Editing a nanobody against a bacterial DUF3303 family protein

The target, a bacterial DUF3303 family protein: MTKYHMTWRTREGASAQQNHDDGKSLLAAFTKWQPPADQDWLQFLSSLDGQSGFAVIETDNPAGLLAEITKFVTWNEFEIVPVIDIGEGVALAAAGVEYRESL

The starting binder, a nanobody numbered sequentially along its chain: QVQLQESGGGLVQAGGSLRLSCAASGSFNDKTRVDWDRQAPGKQRELVATINPFGLTMYADSVKGRFTISRDNAKNTVYLQMNSLKPEDTAVYYCNAQQRTASGEIDTYWGQGTQVTVSS

Modelled complex:
Amino acid sequence: MTKYHMTWRTREGASAQQNHDDGKSLLAAFTKWQPPADQDWLQFLSSLDGQSGFAVIETDNPAGLLAEITKFVTWNEFEIVPVIDIGEGVALAAAGVEYRESL
Amino acid sequence: QVQLQESGGGLVQAGGSLRLSCAASGSFNDKTRVDWDRQAPGKQRELVATINPFGLTMYADSVKGRFTISRDNAKNTVYLQMNSLKPEDTAVYYCNAQQRTASGEIDTYWGQGTQVTVSS
Repeated sequence: MTKYHMTWRTREGASAQQNHDDGKSLLAAFTKWQPPADQDWLQFLSSLDGQSGFAVIETDNPAGLLAEITKFVTWNEFEIVPVIDIGEGVALAAAGVEYRESL
Repeated sequence: QVQLQESGGGLVQAGGSLRLSCAASGSFNDKTRVDWDRQAPGKQRELVATINPFGLTMYADSVKGRFTISRDNAKNTVYLQMNSLKPEDTAVYYCNAQQRTASGEIDTYWGQGTQVTVSS
């Protein structure tokens, strides 16, 4: 199972009224949404700017993440990257240092 | 497979309150959406309230401000608190649970319903 960090930011419309209307439709769509069985949404948090957030998702099916993202792209811009736990990341960084010092 | 059992229906005077329960055999997992629907005699079934896995709710306009859906995952139960009941709320109330498969299909499980009768 691979972990993914997903961030989103809500698109700004041309007016406050358009932002209000788009916000209502986004909330309605999200209320009817549930994650598929093969995705574990480990963290799912809003930013305090009221316009963005992030999730940490674990799955063996990254195409399924795109399938979910495409349901919301009219309201939100998304970025998604694979991630690993910090302990593993630090160990790999240290190995890279050792390689460079051996040259 | 999830089996659902509604309870809490009955006869109540207009202006009264009832609390419906929808208990699941097996767990409502953190990926389950639950709806309450109702069907009055001679009418089509209509959505009354929904609660998604993250606790966000939506209500039919006819019940907004009077009905509240909530969930208690520890008890595998979803509730519908119905306040300020009107004769127009008379119906059989059904809960249903919706879970998405890995392929993206929705499996829907229905309860058998509980009668709510609001007398004037």

The site runs from a target helix bearing Phe30, Thr31 and Lys32 through a loop, Trp33 to Gln39, to strand residues Asp40, Trp41 and Phe44. Another helix contributes Glu68 and Lys71. The binder's CDR2 lies against the first helix, while CDR1 and CDR3 meet the loop.

All structures and outcomes here are computed predictions, untested by experiment. Each variant edits the baseline, the best binder so far, and is compared with it.

Does the variant with threonine 32 to methionine, leucine 56 to phenylalanine and methionine 58 to leucine hold the target more tightly? Seemingly yes; the predicted gain makes it the baseline. Phe56 keeps target Phe30 and Thr31 and reaches Leu27, while Leu58 keeps target Thr31 and Lys32 but leaves Ala28. Binder position 32 makes no steady contact either way. Added hydrophobic packing may help, but no edit can be credited alone.

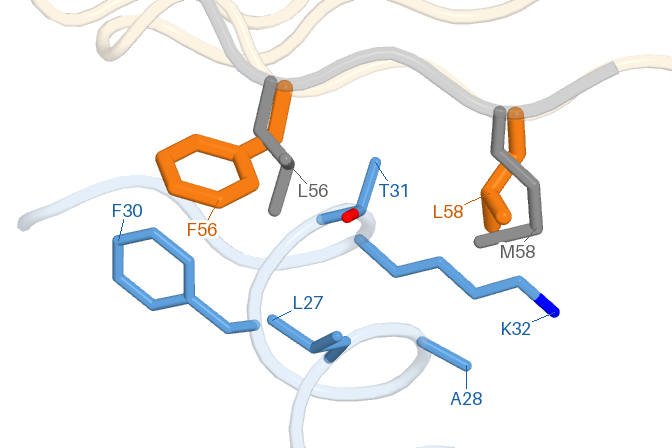
Leucine 56 to phenylalanine and methionine 58 to leucine beside target Leu27, Phe30, Thr31 and Lys32, with old side chains gray, new ones orange and target residues blue. Here and below, any dashes link polar atoms that lie close in one sampled model; the description keeps to bonds found in a majority of the models.

What verdict would you give proline 53 to aspartate with phenylalanine 56 to leucine? Very unfavourable; predicted binding plunges. Pro53 packs against target Gln34 and Pro35 in the baseline, but this variant cannot be placed reliably on the target. Since the starting binder accommodates Leu56, the charged, more flexible aspartate is the likelier culprit.

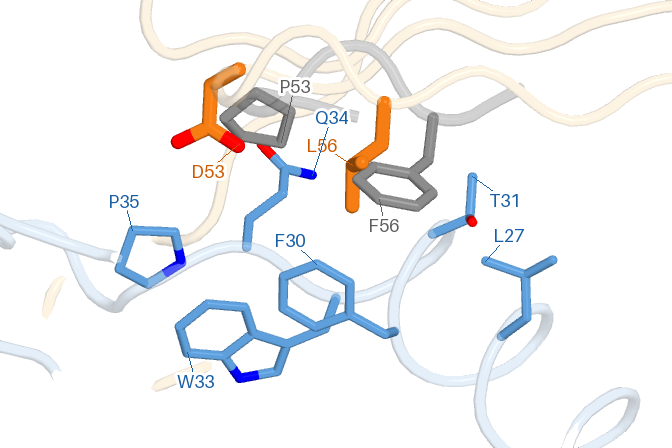
Proline 53 to aspartate and phenylalanine 56 to leucine near target Phe30, Gln34 and Pro35.

Does arginine 100 to glutamine, in CDR3, make this binder stickier? Yes, stickier in the prediction, and it becomes the baseline. Arginine forms a salt bridge with target Glu68 but brings positive charge close to Lys71. Neutral glutamine hydrogen-bonds to both and retains backbone bonds to target Gln34 and Ala37. Escaping repulsion probably outweighs losing the salt bridge.

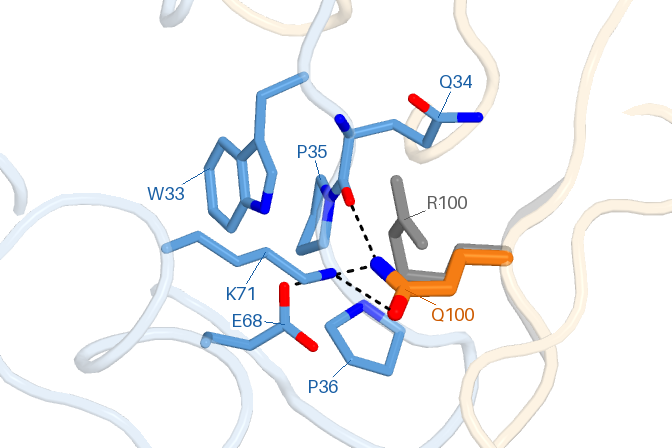
Arginine 100 to glutamine beside target Gln34, Pro36, Glu68 and Lys71.

Threonine 57 to lysine with threonine 101 to valine: keep or toss? Toss; predicted binding worsens. Both positions only graze the target, before and after. Binder Ser103 gains hydrogen bonds to target Gly64 and Glu68, while binder Lys31 and Ala102 lose packing on target Ala37 and Asp38, respectively. The contacts offer no clear cause.

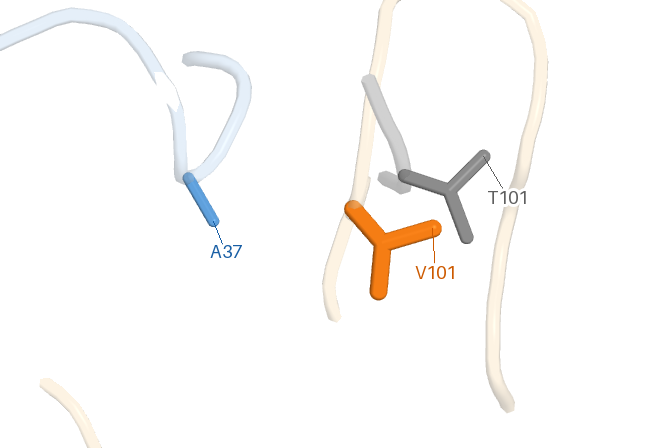
Threonine 101 to valine near target Ala37.

Is proline 53 to tyrosine worth making? Probably not; binding is predicted to fall steeply. Tyrosine keeps target Pro35 but loses Gln34, and binder Lys31, Leu58 and Gln98 each lose a contact. Proline's compact, rigid ring may set the shape of CDR2.

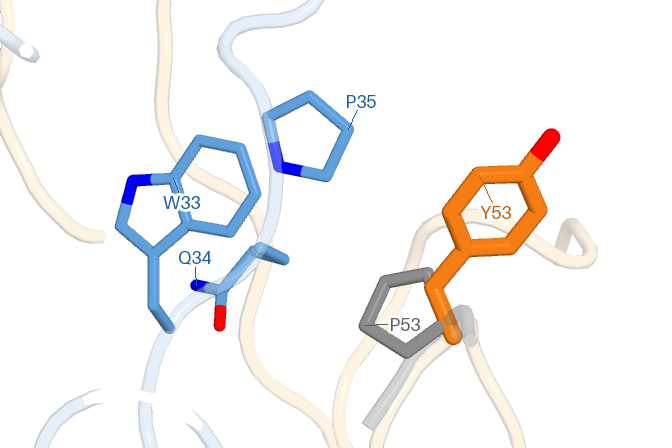
Proline 53 to tyrosine beside target Trp33, Gln34 and Pro35.

Do phenylalanine 54 to tyrosine, phenylalanine 56 to asparagine and threonine 101 to valine tighten the hold? Seemingly not; the predicted grip stays similar, and the baseline stands. Tyr54 preserves the ring's packing against target Phe30, Trp33, Pro35 and Phe44. Asn56 gives up only target Leu27, and Val101 remains peripheral. Position 56 may not need a large hydrophobic group.

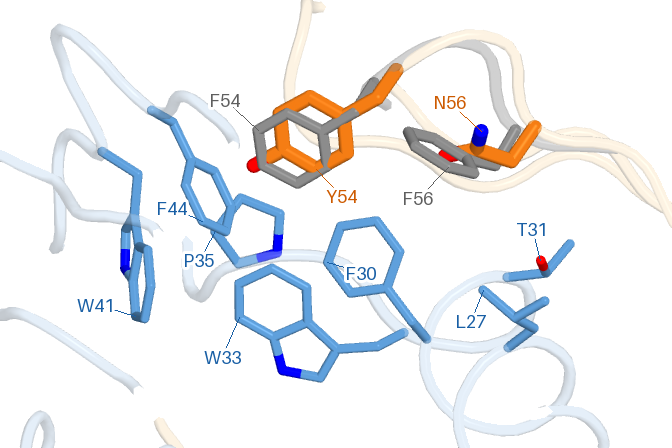
Phenylalanine 54 to tyrosine and phenylalanine 56 to asparagine near target Leu27, Phe30, Trp33 and Phe44.

How would you judge phenylalanine 56 to alanine with isoleucine 106 to valine? Favourable; predicted binding goes up, making this the baseline. Ala56 loses target Leu27 but still touches Phe30 and Thr31, and position 106 just brushes target Gln34 either way. Binder Phe54 now reaches target Trp41. A smaller neighbour may let it settle better, though neither edit is tested alone.

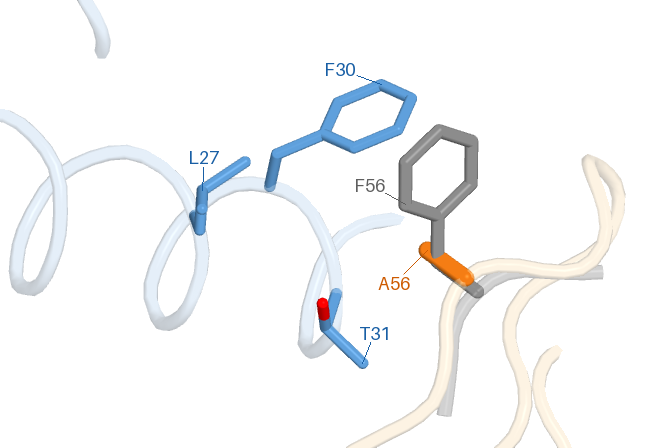
Phenylalanine 56 to alanine beside target Leu27, Phe30 and Thr31.

Do alanine 56 to phenylalanine, leucine 58 to glutamine and glutamine 100 to arginine make the binder stickier? No, it is predicted to be far less sticky. Phe56 regains target Leu27, but binder Phe54 loses Trp41. Polar Gln58 trades target Lys32 for Ala28. Arg100 sits near target Lys71 without even a salt bridge to Glu68. Any of these could contribute.

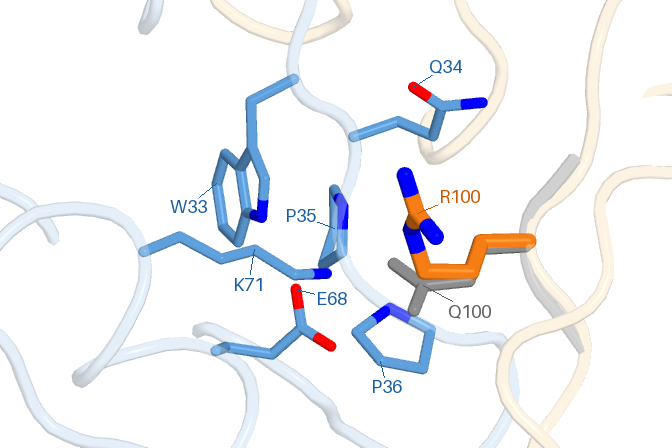
Glutamine 100 to arginine near target Pro36, Glu68 and Lys71.

Arginine 33 to lysine, glutamine 100 to arginine and valine 106 to threonine: keep or toss? Toss; modelled binding weakens. Binder Lys33 retains packing but loses arginine's hydrogen bond to the target Lys32 backbone, and Thr106 makes no steady contact. Arg100 bridges to target Glu68, yet again places like charge near Lys71, a plausible part of the cost.

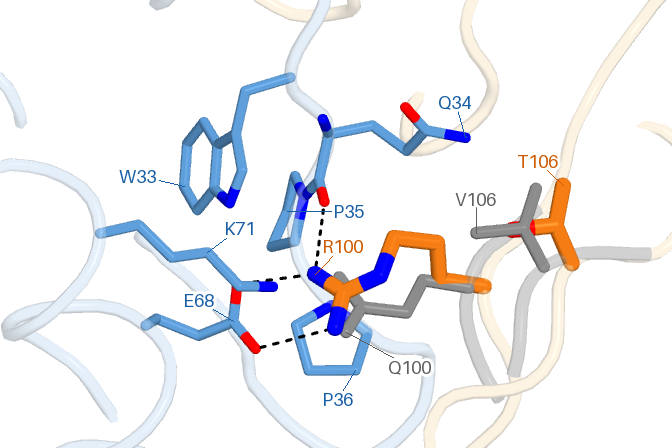
Glutamine 100 to arginine and valine 106 to threonine near target Gln34, Glu68 and Lys71.

Would lysine 31 to asparagine, threonine 50 to asparagine and phenylalanine 54 to valine be worthwhile? Probably not; a large loss of binding is expected. Shorter, neutral Asn31 forfeits the salt bridge to target Asp40 and hydrogen bonds to the Ala37 and Gln39 backbone. Val54 keeps only target Phe30 and Phe44. Asn50 gains a bond to the target Thr31 backbone, apparently too little to compensate.

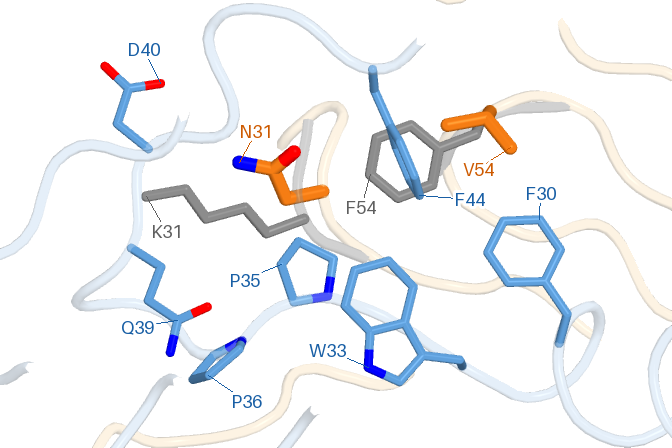
Lysine 31 to asparagine and phenylalanine 54 to valine near target Phe30, Pro35, Asp40 and Phe44.

Does the variant with proline 53 to valine and phenylalanine 54 to isoleucine grip more tightly? Seemingly not; its predicted grip loosens greatly. Val53 touches target Gln34 and adds Pro35, but Ile54 retains only Phe30 from the ring's hydrophobic patch. A branched chain probably covers that patch poorly, and losing proline may also matter.

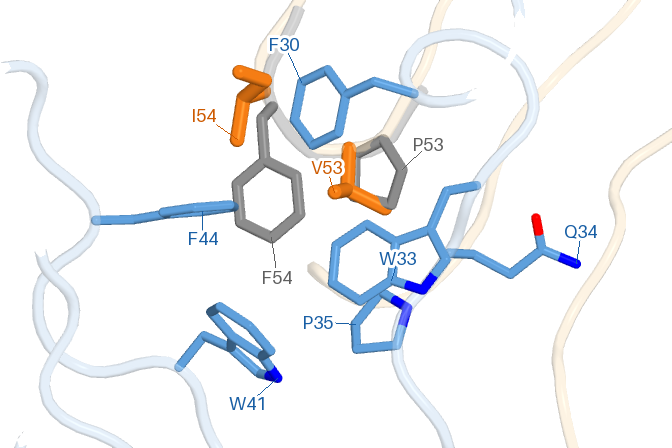
Proline 53 to valine and phenylalanine 54 to isoleucine near target Phe30, Trp33, Pro35 and Phe44.

What is your verdict on phenylalanine 54 to methionine, alanine 56 to leucine and threonine 101 to serine? Strongly unfavourable; computed binding drops sharply. Met54 keeps target Phe30, Trp33 and Phe44 but misses Pro35 and Trp41. Leu56 adds no partners, and Ser101 stays marginal. Flexible methionine may be a poor substitute for a flat ring, though the edits share the blame.

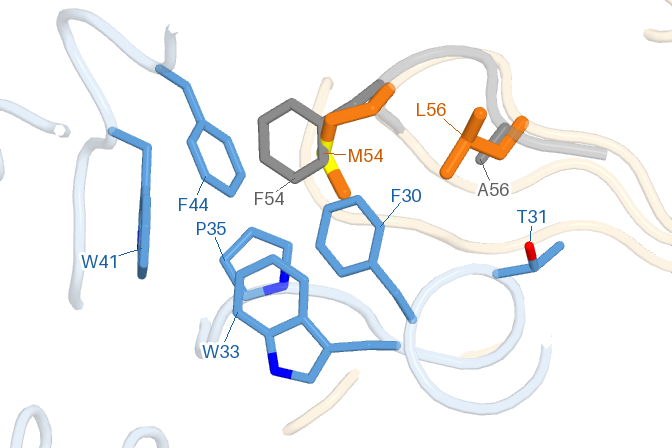
Phenylalanine 54 to methionine and alanine 56 to leucine near target Phe30, Thr31, Pro35 and Trp41.

Does phenylalanine 54 to arginine make the binder stickier? No, less sticky by prediction. Arginine still lies against target Phe30 and Phe44 and hydrogen-bonds to the Trp41 backbone, but loses packing with Trp33, Pro35 and Trp41. This lone edit suggests that the new bond cannot replace broad aromatic contact.

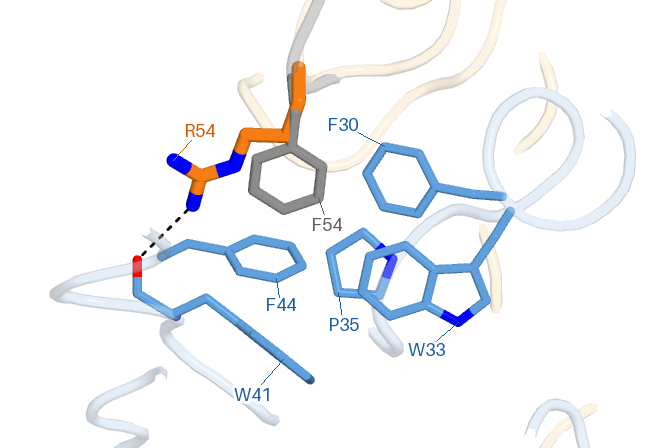
Phenylalanine 54 to arginine among target Phe30, Trp33, Trp41 and Phe44.

Glutamine 100 to arginine with aspartate 107 to leucine: keep or toss? Toss; predicted binding declines. Position 107 has no steady target contact with either residue. Arg100 exchanges hydrogen bonds to target Glu68 and Lys71 for a salt bridge with the first and likely repulsion from the second, echoing the earlier single edit.

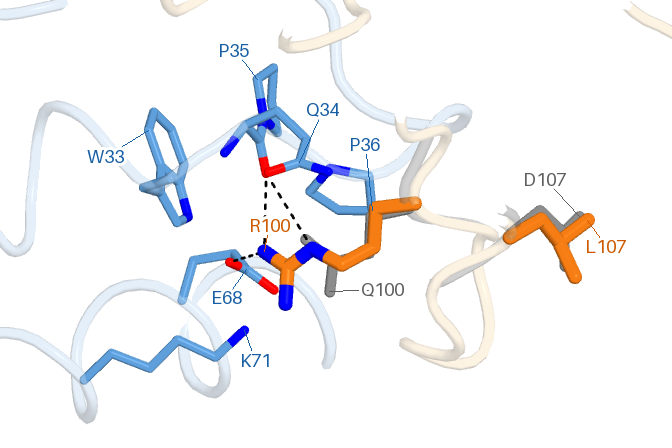
Glutamine 100 to arginine, with aspartate 107 to leucine, and target Gln34, Glu68 and Lys71.

Are arginine 33 to tyrosine, leucine 58 to tyrosine and glutamine 100 to lysine worth it? Probably not; binding is predicted to fall a long way. Binder Tyr33 loses the bond to the target Lys32 backbone. Tyr58 only skims target Thr31, whereas leucine packs against Thr31 and Lys32. Lys100, like arginine, pairs with target Glu68 but sits near positive Lys71. The separate costs are unknown.

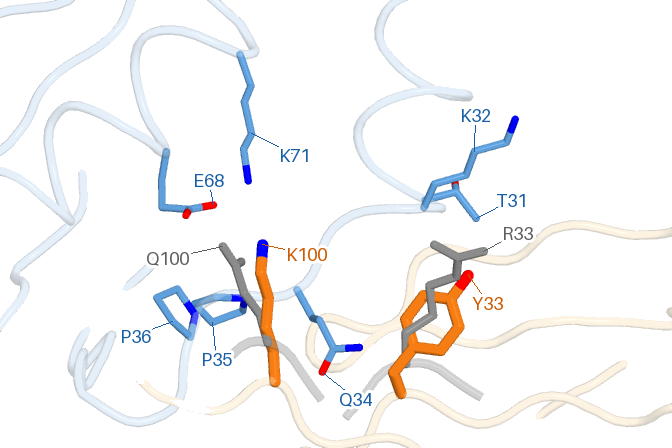
Arginine 33 to tyrosine and glutamine 100 to lysine near target Lys32, Gln34, Glu68 and Lys71.

Do lysine 31 to isoleucine, phenylalanine 54 to tyrosine and alanine 56 to methionine strengthen the hold? Seemingly not; the predicted grip is much looser. Nonpolar Ile31 keeps only target Pro35, losing lysine's salt bridge and hydrogen bonds. Tyr54 misses target Pro35 and Trp41, while Met56 adds Leu27. Because Tyr54 appears tolerated earlier, losing the lysine is the stronger suspect.

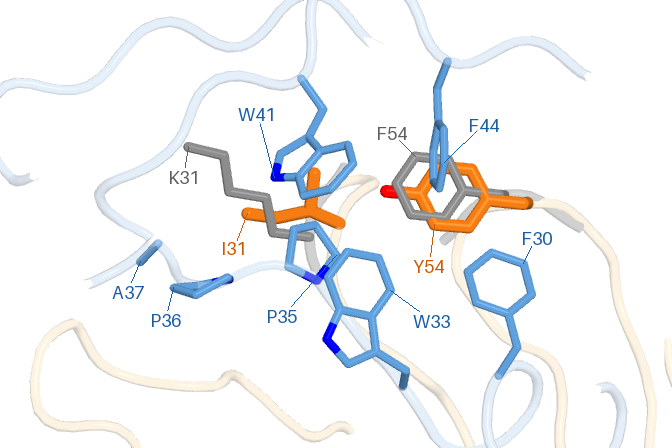
Lysine 31 to isoleucine and phenylalanine 54 to tyrosine near target Phe30, Pro35, Ala37 and Trp41.

The best design overall is the baseline reached with alanine 56 and valine 106, which also carries Met32, Leu58 and Gln100. It is predicted to bind far better than the start, with a confidently modelled interface.

Its sequence: QVQLQESGGGLVQAGGSLRLSCAASGSFNDKMRVDWDRQAPGKQRELVATINPFGATLYADSVKGRFTISRDNAKNTVYLQMNSLKPEDTAVYYCNAQQQTASGEVDTYWGQGTQVTVSS

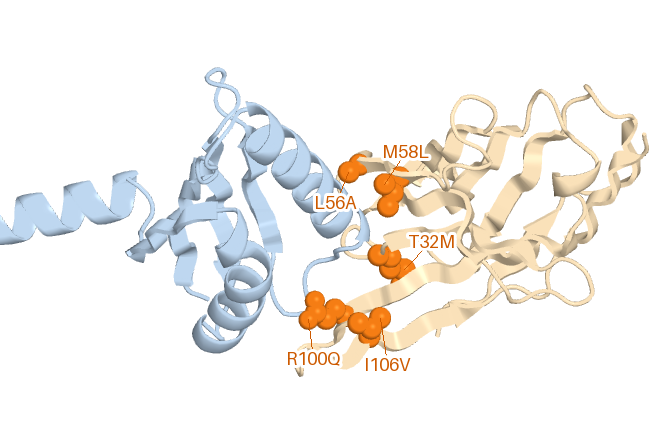
The final complex, with the target pale blue, the binder pale orange and side chains that differ from the start as orange spheres.

Against this target, the predictions favour an aromatic ring at binder position 54, preferably phenylalanine, covering target Phe30, Trp33, Pro35, Trp41 and Phe44, with proline beside it at 53. They favour neutral glutamine at 100, bonding to both target Glu68 and Lys71. On evidence from combined edits, they also favour lysine at 31 for target Asp40 and the loop backbone, arginine at 33 for the target Lys32 backbone, and alanine at 56 and leucine at 58 against the helix. Binder Asn52, never edited, adds a bond to the target Phe30 backbone. The changes to avoid are positive charge at 100, a nonaromatic side chain at 54, and removal of binder Pro53 or Lys31.